# Recognition of a PadR regulator by a nanobody

This site on the regulatory protein PadR, a PadR family transcriptional regulator from Eubacteriales, poses a problem of mixed chemistry. Tyrosine rings lie among acidic and basic side chains, on a surface made of helices, strands and loops. A binder must cover the nonpolar patches while compensating the polar groups from which it displaces water.

The target sequence: MFDQAQLRKGTLEGCILKIIDREPTYGYAIATTLRDSGFADLTEGTLYPLLLRLERKGLIAAEYRAGSGGPSRKYYRLTPDGVQYLNEFTEAWQNASDTVNRILHDKEG

The starting nanobody: EVQLVESGGGLVQAGGSLRLFCAASGFTVSDYYISWLRQAPGKRREWVALIDPAGYTAYADSVKDRFTISRDNAKNTVSLQMNSLKPEDTAIYFCARYSNRLGGVGIEDIAYWGQGTQVTVSS

The two are predicted to dock like this:
Amino acid sequence: MFDQAQLRKGTLEGCILKIIDREPTYGYAIATTLRDSGFADLTEGTLYPLLLRLERKGLIAAEYRAGSGGPSRKYYRLTPDGVQYLNEFTEAWQNASDTVNRILHDKEG
Amino acid sequence: EVQLVESGGGLVQAGGSLRLFCAASGFTVSDYYISWLRQAPGKRREWVALIDPAGYTAYADSVKDRFTISRDNAKNTVSLQMNSLKPEDTAIYFCARYSNRLGGVGIEDIAYWGQGTQVTVSS
Repeated sequence: MFDQAQLRKGTLEGCILKIIDREPTYGYAIATTLRDSGFADLTEGTLYPLLLRLERKGLIAAEYRAGSGGPSRKYYRLTPDGVQYLNEFTEAWQNASDTVNRILHDKEG
Repeated sequence: EVQLVESGGGLVQAGGSLRLFCAASGFTVSDYYISWLRQAPGKRREWVALIDPAGYTAYADSVKDRFTISRDNAKNTVSLQMNSLKPEDTAIYFCARYSNRLGGVGIEDIAYWGQGTQVTVSS
């Protein structure tokens, strides 16, 4: 039986960066979007370490949006390095997926 | 067992400075969101400052540029340097650790509280 988590290993950080690129957002919203997009078994235990790693690499930054009693949500936004990384990931994924699809769908060679 | 113990409170004149300490046990402070909050007599608890695992900080407008939150990982402590103190800063100050790691940092997301340390600023 094929382990679908292996396909996930190479791509999840790029997906996270793209979700944040659309608009600054927070961890629960990212999890919901990923699950709705097809990562149905994604857990907080998987997502939180990835977000922290992206933050420590300087690809995303925190923004605390204040309410009347102080902040209620930590929002993430892309840094300039994060935007560059996402652009490079997007191109690399396009090339890789084209190559894989060519091989998988090649009739007779 | 998770514990947070505040210290460093006391009586200080307006314009003075004070440094509060939060000693943590049962967890590593650099792995968690940690805040200082305060409660003045007859008022609800209000948020003062936050430090997150990546080292990012945030402050309430009323204390910005006067207070600095920091972390000492070797001592497993979080501290609050309070400068240019005003009588309005008089309160019990609490150290708090959050439970929600997916970016929930409201008061409802706090899982552990210290017992507080009193700061009194005389005019």

All structures and binding effects described here are computed predictions, and none has been measured. Residues are numbered sequentially along each chain, without an antibody numbering scheme. Each round mutates the baseline, the best binder so far, in one of its recognition loops, CDR1, CDR2 or CDR3.

## The flanks of CDR2 and CDR1

Round 1 introduces p.Tyr56Leu in CDR2, where the tyrosine rests against Ala62 in a target strand. The variant shows no predicted gain or loss, and the baseline stands. Leucine touches target Ala62 and Tyr64, while binder Tyr33 and Gly103 lose their hydrogen bonds to target Lys74, and binder Val105 leaves Tyr64. The aromatic ring appears dispensable here.

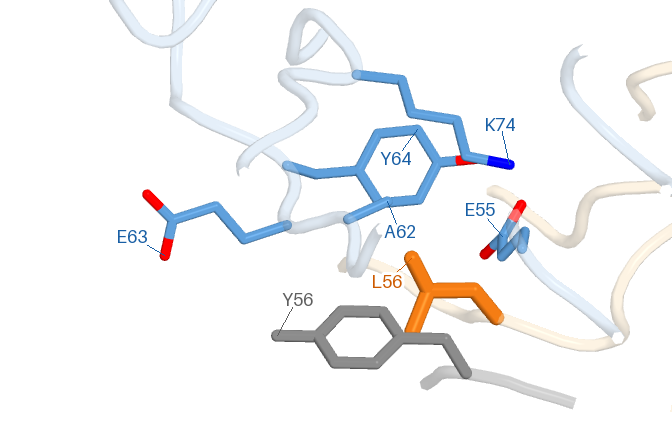
The p.Tyr56Leu site, with the old side chain gray, the new one orange, and target residues including Ala62, Tyr64 and Lys74 blue. Only one of the repeated predictions is pictured each time, with dashes for its possible hydrogen bonds; some don't hold up in repeat predictions, and the text doesn't count them.

Round 2 tests p.Ile34Thr in CDR1, at a residue with no persistent target contact. The mutation is predicted to make no real difference to binding and is not carried forward. Threonine also stays clear of the target, which probably explains the indifference.

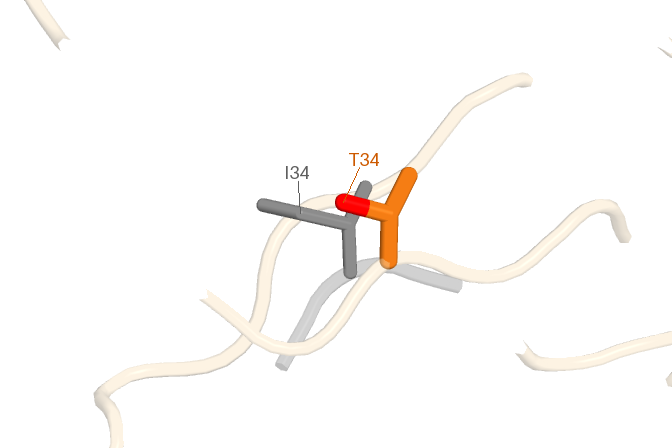
The p.Ile34Thr site, with no target residue near enough to be drawn.

Round 3 returns to the tyrosine beside target Ala62 with p.Tyr56Asp. This variant gains predicted affinity and becomes the baseline. Aspartate retains the Ala62 contact, and binder Asn100 now lies against target Tyr48 and hydrogen-bonds to it. The new carboxylate sits close to target Glu55, which should repel it, but the positive charge of nearby target Lys74 may compensate.

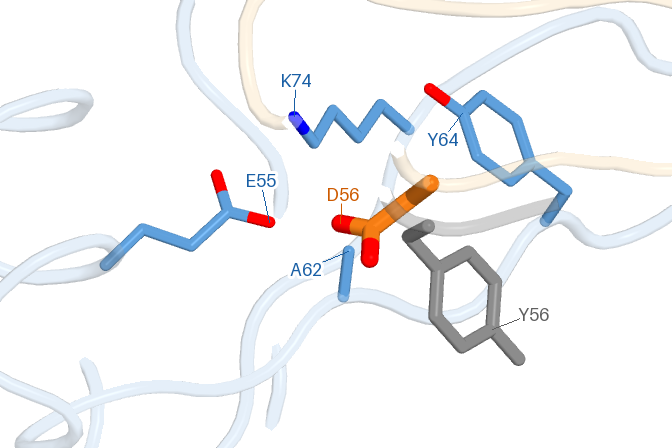
The p.Tyr56Asp site with target Glu55, Ala62, Tyr64 and Lys74.

## CDR3 and CDR1 beside the target loop

Round 4 places p.Gly104Val in CDR3, where glycine only grazes Ser72 in a target loop. Predicted binding after this mutation is reduced, so glycine stays. Valine finds no lasting partner, and binder Asn100 loses its hold on target Tyr48, although binder Asp56 gains a salt bridge to target Lys74. A side chain that branches next to the backbone may restrict the shape of CDR3 without adding useful contact.

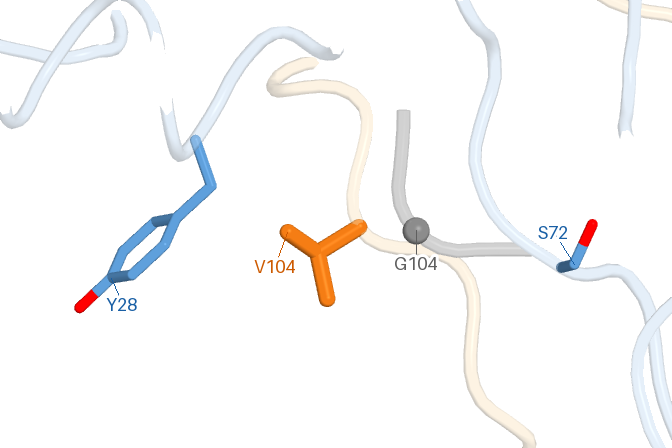
The p.Gly104Val site with target Tyr28 and Ser72.

Round 5 applies p.Tyr33Val to a CDR1 ring that touches target Tyr48, Tyr64 and Lys74. The computed result is tighter binding, and valine enters the baseline. It merely brushes Tyr64, but binder Leu50 meets target Pro71, binder Arg101 meets Tyr48, and binder Asp56 pairs with Lys74. Binder Asp52 no longer crowds the like charge of target Glu55, while binder Asn100 releases Tyr48. The benefit plausibly comes from these surrounding adjustments.

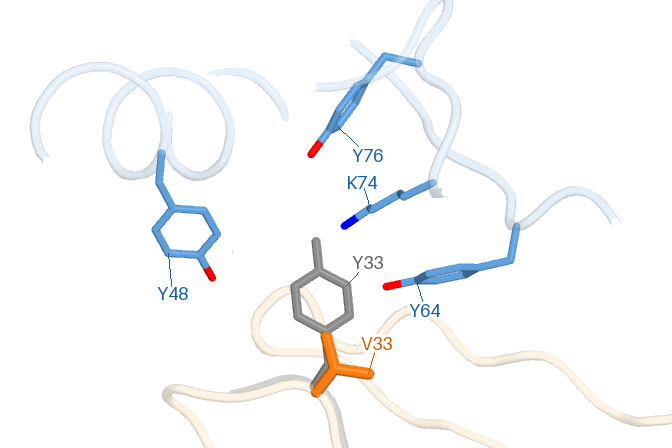
The p.Tyr33Val site with target Tyr48, Tyr64, Lys74 and Tyr76.

Round 6 introduces p.Gly104Asn at the glycine that skims target Ser72. The variant is predicted to bind better and is kept. Asparagine only lightly touches target Ser72 and Arg73, but its neighbour Gly103 gains a backbone hydrogen bond to target Lys74. Binder Pro53 and Leu102 also reach target Leu52 and Gly27, respectively, while binder Leu50 leaves target Pro71. Asparagine tolerates backbone angles that are difficult for valine, so it may support a favorable turn.

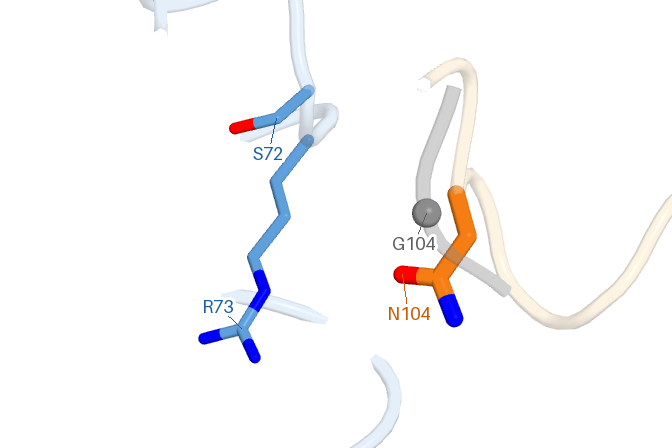
The p.Gly104Asn site with target Ser72 and Arg73.

Round 7 restores the starting residue with p.Val33Tyr, replacing a valine in marginal contact with target Tyr64. The mutation makes the nanobody bind better in the model and is carried forward. Tyrosine lies against target Lys74, binder Val105 gains contact with target Arg73, and binder Pro53 trades target Leu52 for Tyr48. Binder Asp52 again approaches target Glu55. Since the opposite exchange is favored in round 5, the preference may depend on having Asn104 in the binder, though the contacts do not establish why.

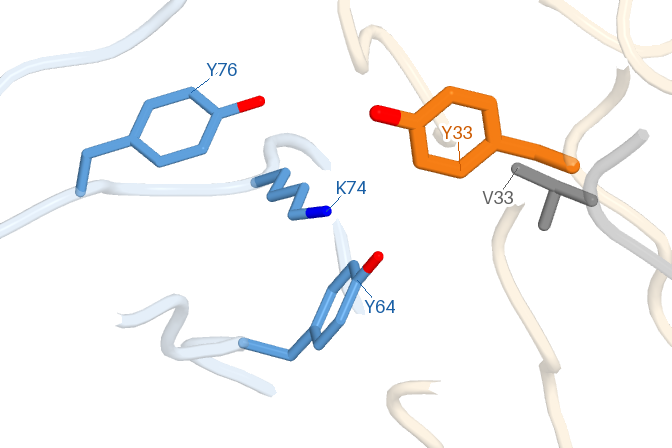
The p.Val33Tyr site with target Tyr64, Lys74 and Tyr76.

## Around target Tyr64 and Tyr48

Round 8 examines p.Asp52Gln in CDR2. The aspartate forms a salt bridge with target Lys74 and both touches and hydrogen-bonds to target Tyr64, despite lying near target Glu55. The variant suffers a large loss of predicted affinity and is set aside. No reliable binding arrangement emerges, so its contacts cannot be assigned. Removing the charge and lengthening the side chain probably disrupts a closely fitted polar network.

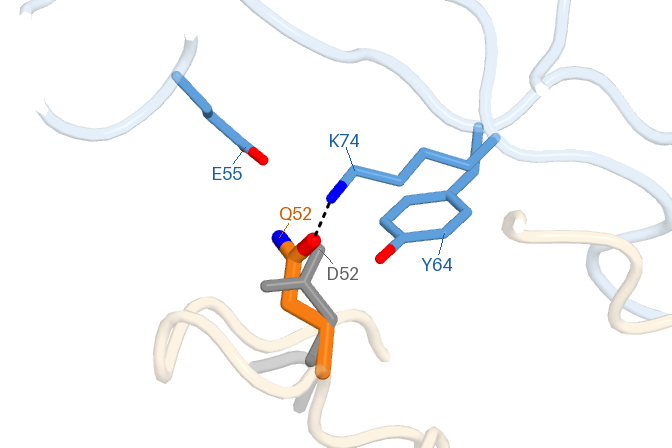
The p.Asp52Gln site with target Glu55, Tyr64 and Lys74.

Round 9 makes p.Arg101Gly in CDR3, where arginine lies against Tyr48 on a target helix. Predicted binding is sharply reduced, and the baseline is unchanged. Glycine scarcely reaches Tyr48. Binder Pro53 loses both that ring and its backbone hydrogen bond to target Arg56, and binder Leu102 leaves target Tyr28. Lost coverage of the ring and a more flexible loop are both plausible causes.

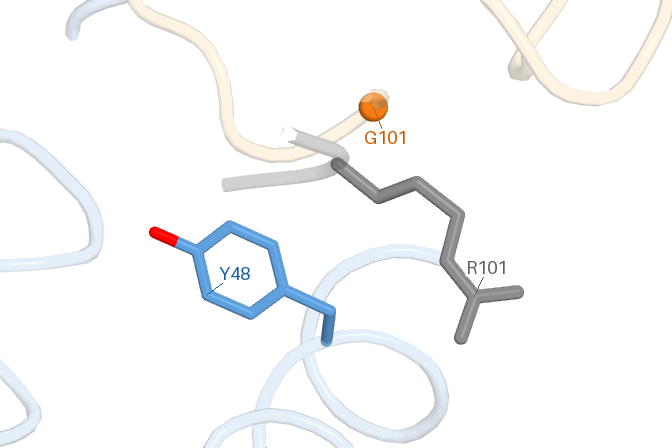
The p.Arg101Gly site with target Tyr48.

Round 10 probes the same arginine contact with target Tyr48 through p.Arg101Ile. Computation gives weaker binding, so arginine remains. Isoleucine still covers the ring, but the hydrogen bond from binder Pro53 to target Arg56 disappears. Nonpolar contact alone seems insufficient, perhaps because a shorter, branched side chain fits less readily.

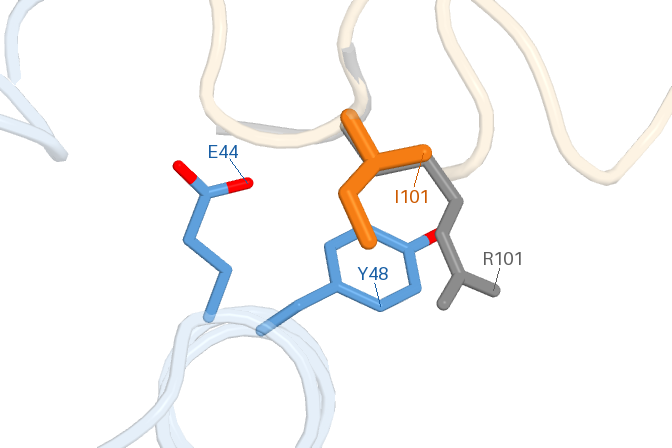
The p.Arg101Ile site with target Glu44 and Tyr48.

Round 11 introduces p.Asp52Tyr at the carboxylate that links target Tyr64 and Lys74. The variant is predicted to bind far worse and is dropped. The model cannot place it on the target with confidence. Tyrosine and glutamine can both form hydrogen bonds, so their shared penalty suggests a need for aspartate's charge, its compactness, or both.

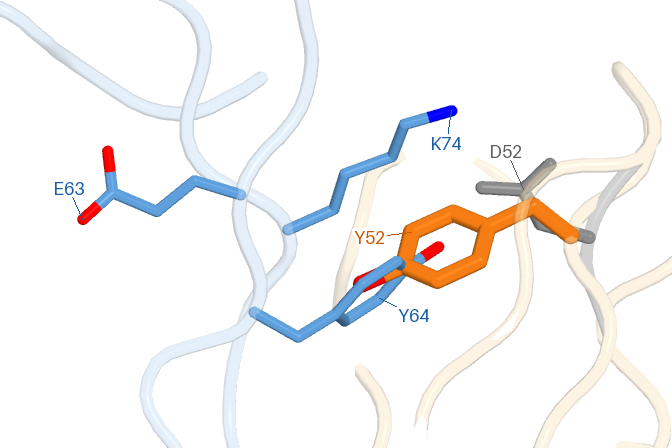
The p.Asp52Tyr variant overlaid on the baseline pose, with target Glu63, Tyr64 and Lys74.

Round 12 tests p.Leu50Phe at a CDR2 leucine nestled against target Tyr64. The mutation makes predicted binding much worse, and leucine is retained. Phenylalanine touches target Tyr64 and Pro71, and binder Tyr33 also reaches Tyr64. However, binder Ala58 leaves that ring, binder Asp56 loses its salt bridge to target Lys74, and binder Pro53 loses its bond to target Arg56. The extra bulk appears to gain local contact at its neighbours' expense.

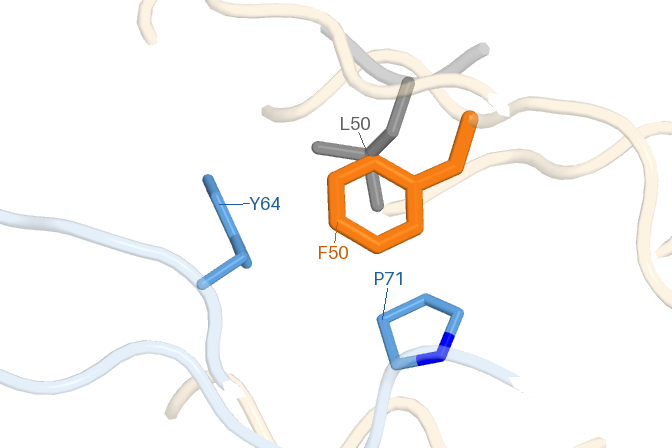
The p.Leu50Phe site with target Tyr64 and Pro71.

Round 13 applies p.Arg101Gln to the arginine resting on target Tyr48. The variant roughly keeps its predicted affinity and does not replace the baseline. Glutamine maintains the ring contact and adds a hydrogen bond from its backbone to target Glu44. Positive charge therefore seems unnecessary if the side chain remains long, flexible and polar.

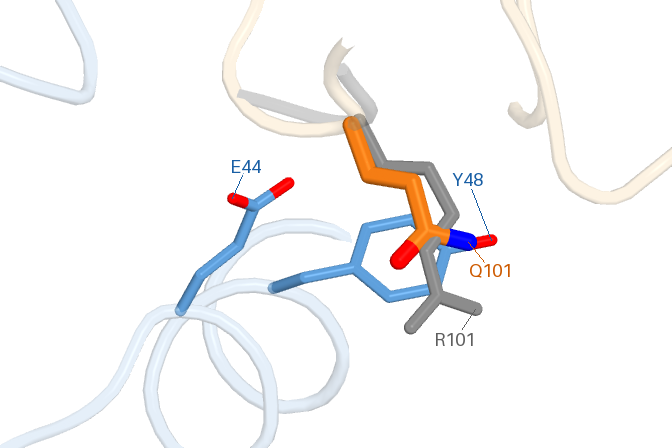
The p.Arg101Gln site with target Glu44 and Tyr48.

Round 14 replaces that same partner of target Tyr48 through p.Arg101Pro. Modelled binding is greatly reduced, and arginine stays. Proline still touches the ring, but binder Pro53 loses target Tyr48 and Arg56, and binder Asp56 no longer pairs with target Lys74. The constrained backbone of proline may alter how CDR3 sits, with effects reaching CDR2.

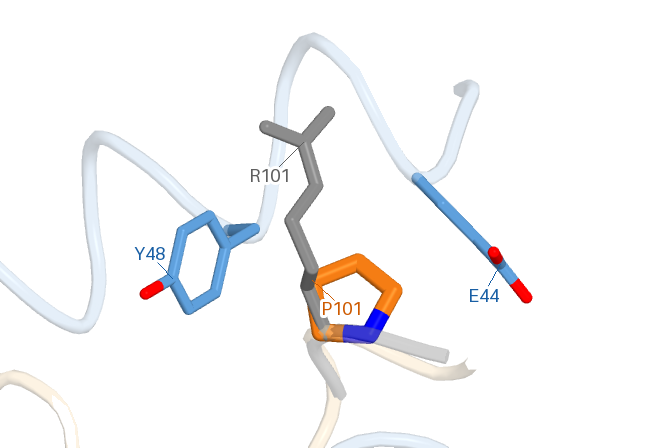
The p.Arg101Pro site with target Glu44 and Tyr48.

## The target loop from Pro71 to Lys74

Round 15 introduces p.Val105Ser in CDR3. Valine fits against target Tyr64, Pro71, Ser72 and Arg73, and its backbone hydrogen-bonds to that of Ser72. The computed binding is far weaker, and the mutation is rejected. The nanobody shifts on the target, leaving serine only a glancing contact with Arg73. Binder Tyr33 loses target Lys74, and binder Pro53 loses its bond to target Arg56. Valine probably serves as a nonpolar anchor that a small hydroxyl-bearing side chain cannot replace.

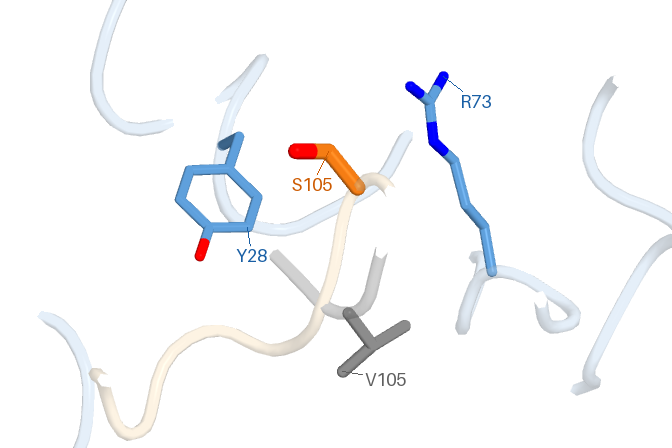
The p.Val105Ser site, with the baseline binder overlaid on the variant's pose and target Tyr28 and Arg73 drawn.

Round 16 makes p.Tyr33Met at the CDR1 ring lying against target Lys74. The variant is expected to bind much worse and is discarded. Methionine only grazes target Tyr64, and binder Pro53 and Arg101 both lose target Tyr48, although binder Asp56 gains packing against Lys74. A flexible chain may substitute poorly for a flat ring in this background, but round 5 argues against a universal need for an aromatic residue.

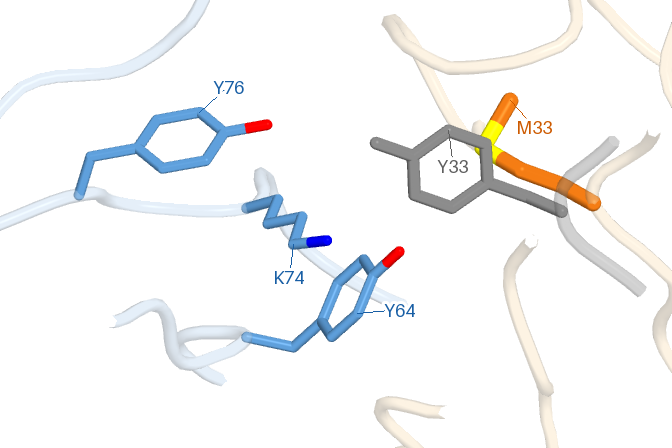
The p.Tyr33Met site with target Tyr64, Lys74 and Tyr76.

Round 17 tests p.Gly106Arg at a CDR3 glycine whose backbone hydrogen-bonds to that of target Ser72. The mutation leaves predicted binding about the same, and the baseline stands. Arginine rests against Ser72 without that bond. Binder Tyr33 gains target Tyr64 and binder Asp52 is no longer close to target Glu55, while binder Pro53 loses its bond to target Arg56. These changes may roughly cancel.

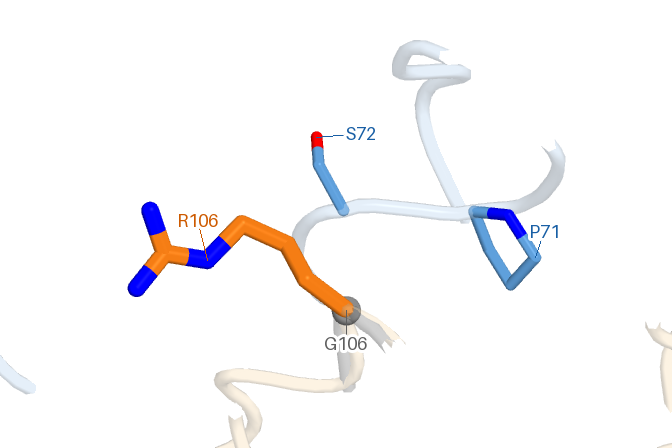
The p.Gly106Arg site with target Pro71 and Ser72.

## The interface as a whole

The best design of the series is the baseline from round 7, p.Tyr56Asp/p.Gly104Asn relative to the start. It is predicted to bind far better than the starting nanobody, with a confidently modelled interface. In that complex, binder Asp56 forms a salt bridge with target Lys74, and binder Asn104 lies against target Tyr28.

Its sequence: EVQLVESGGGLVQAGGSLRLFCAASGFTVSDYYISWLRQAPGKRREWVALIDPAGDTAYADSVKDRFTISRDNAKNTVSLQMNSLKPEDTAIYFCARYSNRLGNVGIEDIAYWGQGTQVTVSS

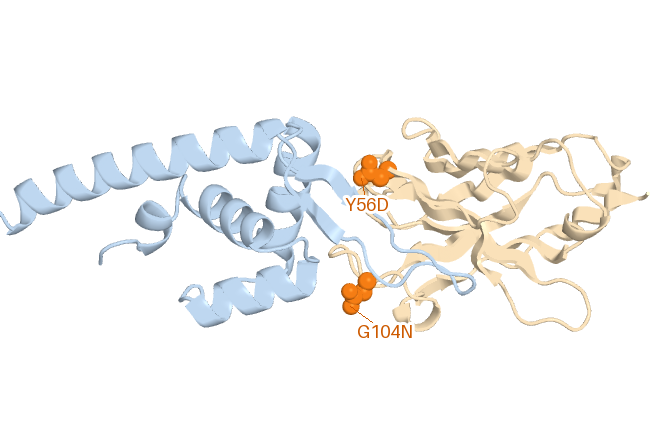
The whole final complex, with the target pale blue, the binder pale orange, and the side chains changed by p.Tyr56Asp/p.Gly104Asn as orange spheres.

The predictions favor a binder that meets target Lys74 with short acidic side chains at positions 52 and 56, and target Tyr64 with moderately sized aliphatic ones, Leu50 and Val105. Target Tyr48 is best served by a long, flexible, polar residue at binder position 101, either arginine or glutamine. Asparagine is preferred at 104 and, alongside it, tyrosine at 33. Binder Trp47 covers the target loop around Pro71 and binder Leu102 sits against the helices, although neither is varied here. Backbone hydrogen bonds from CDR3 to target Ser72 and Lys74 complete the fit.

The predictions disfavor larger neutral residues at binder position 52, phenylalanine at 50, serine at 105, valine at 104, methionine at 33, and glycine, proline or isoleucine at 101. Positions 34 and 106 tolerate the substitutions tried. Each mutation is best judged across the whole interface, because a side chain can keep or extend its own contacts while those of another loop are lost.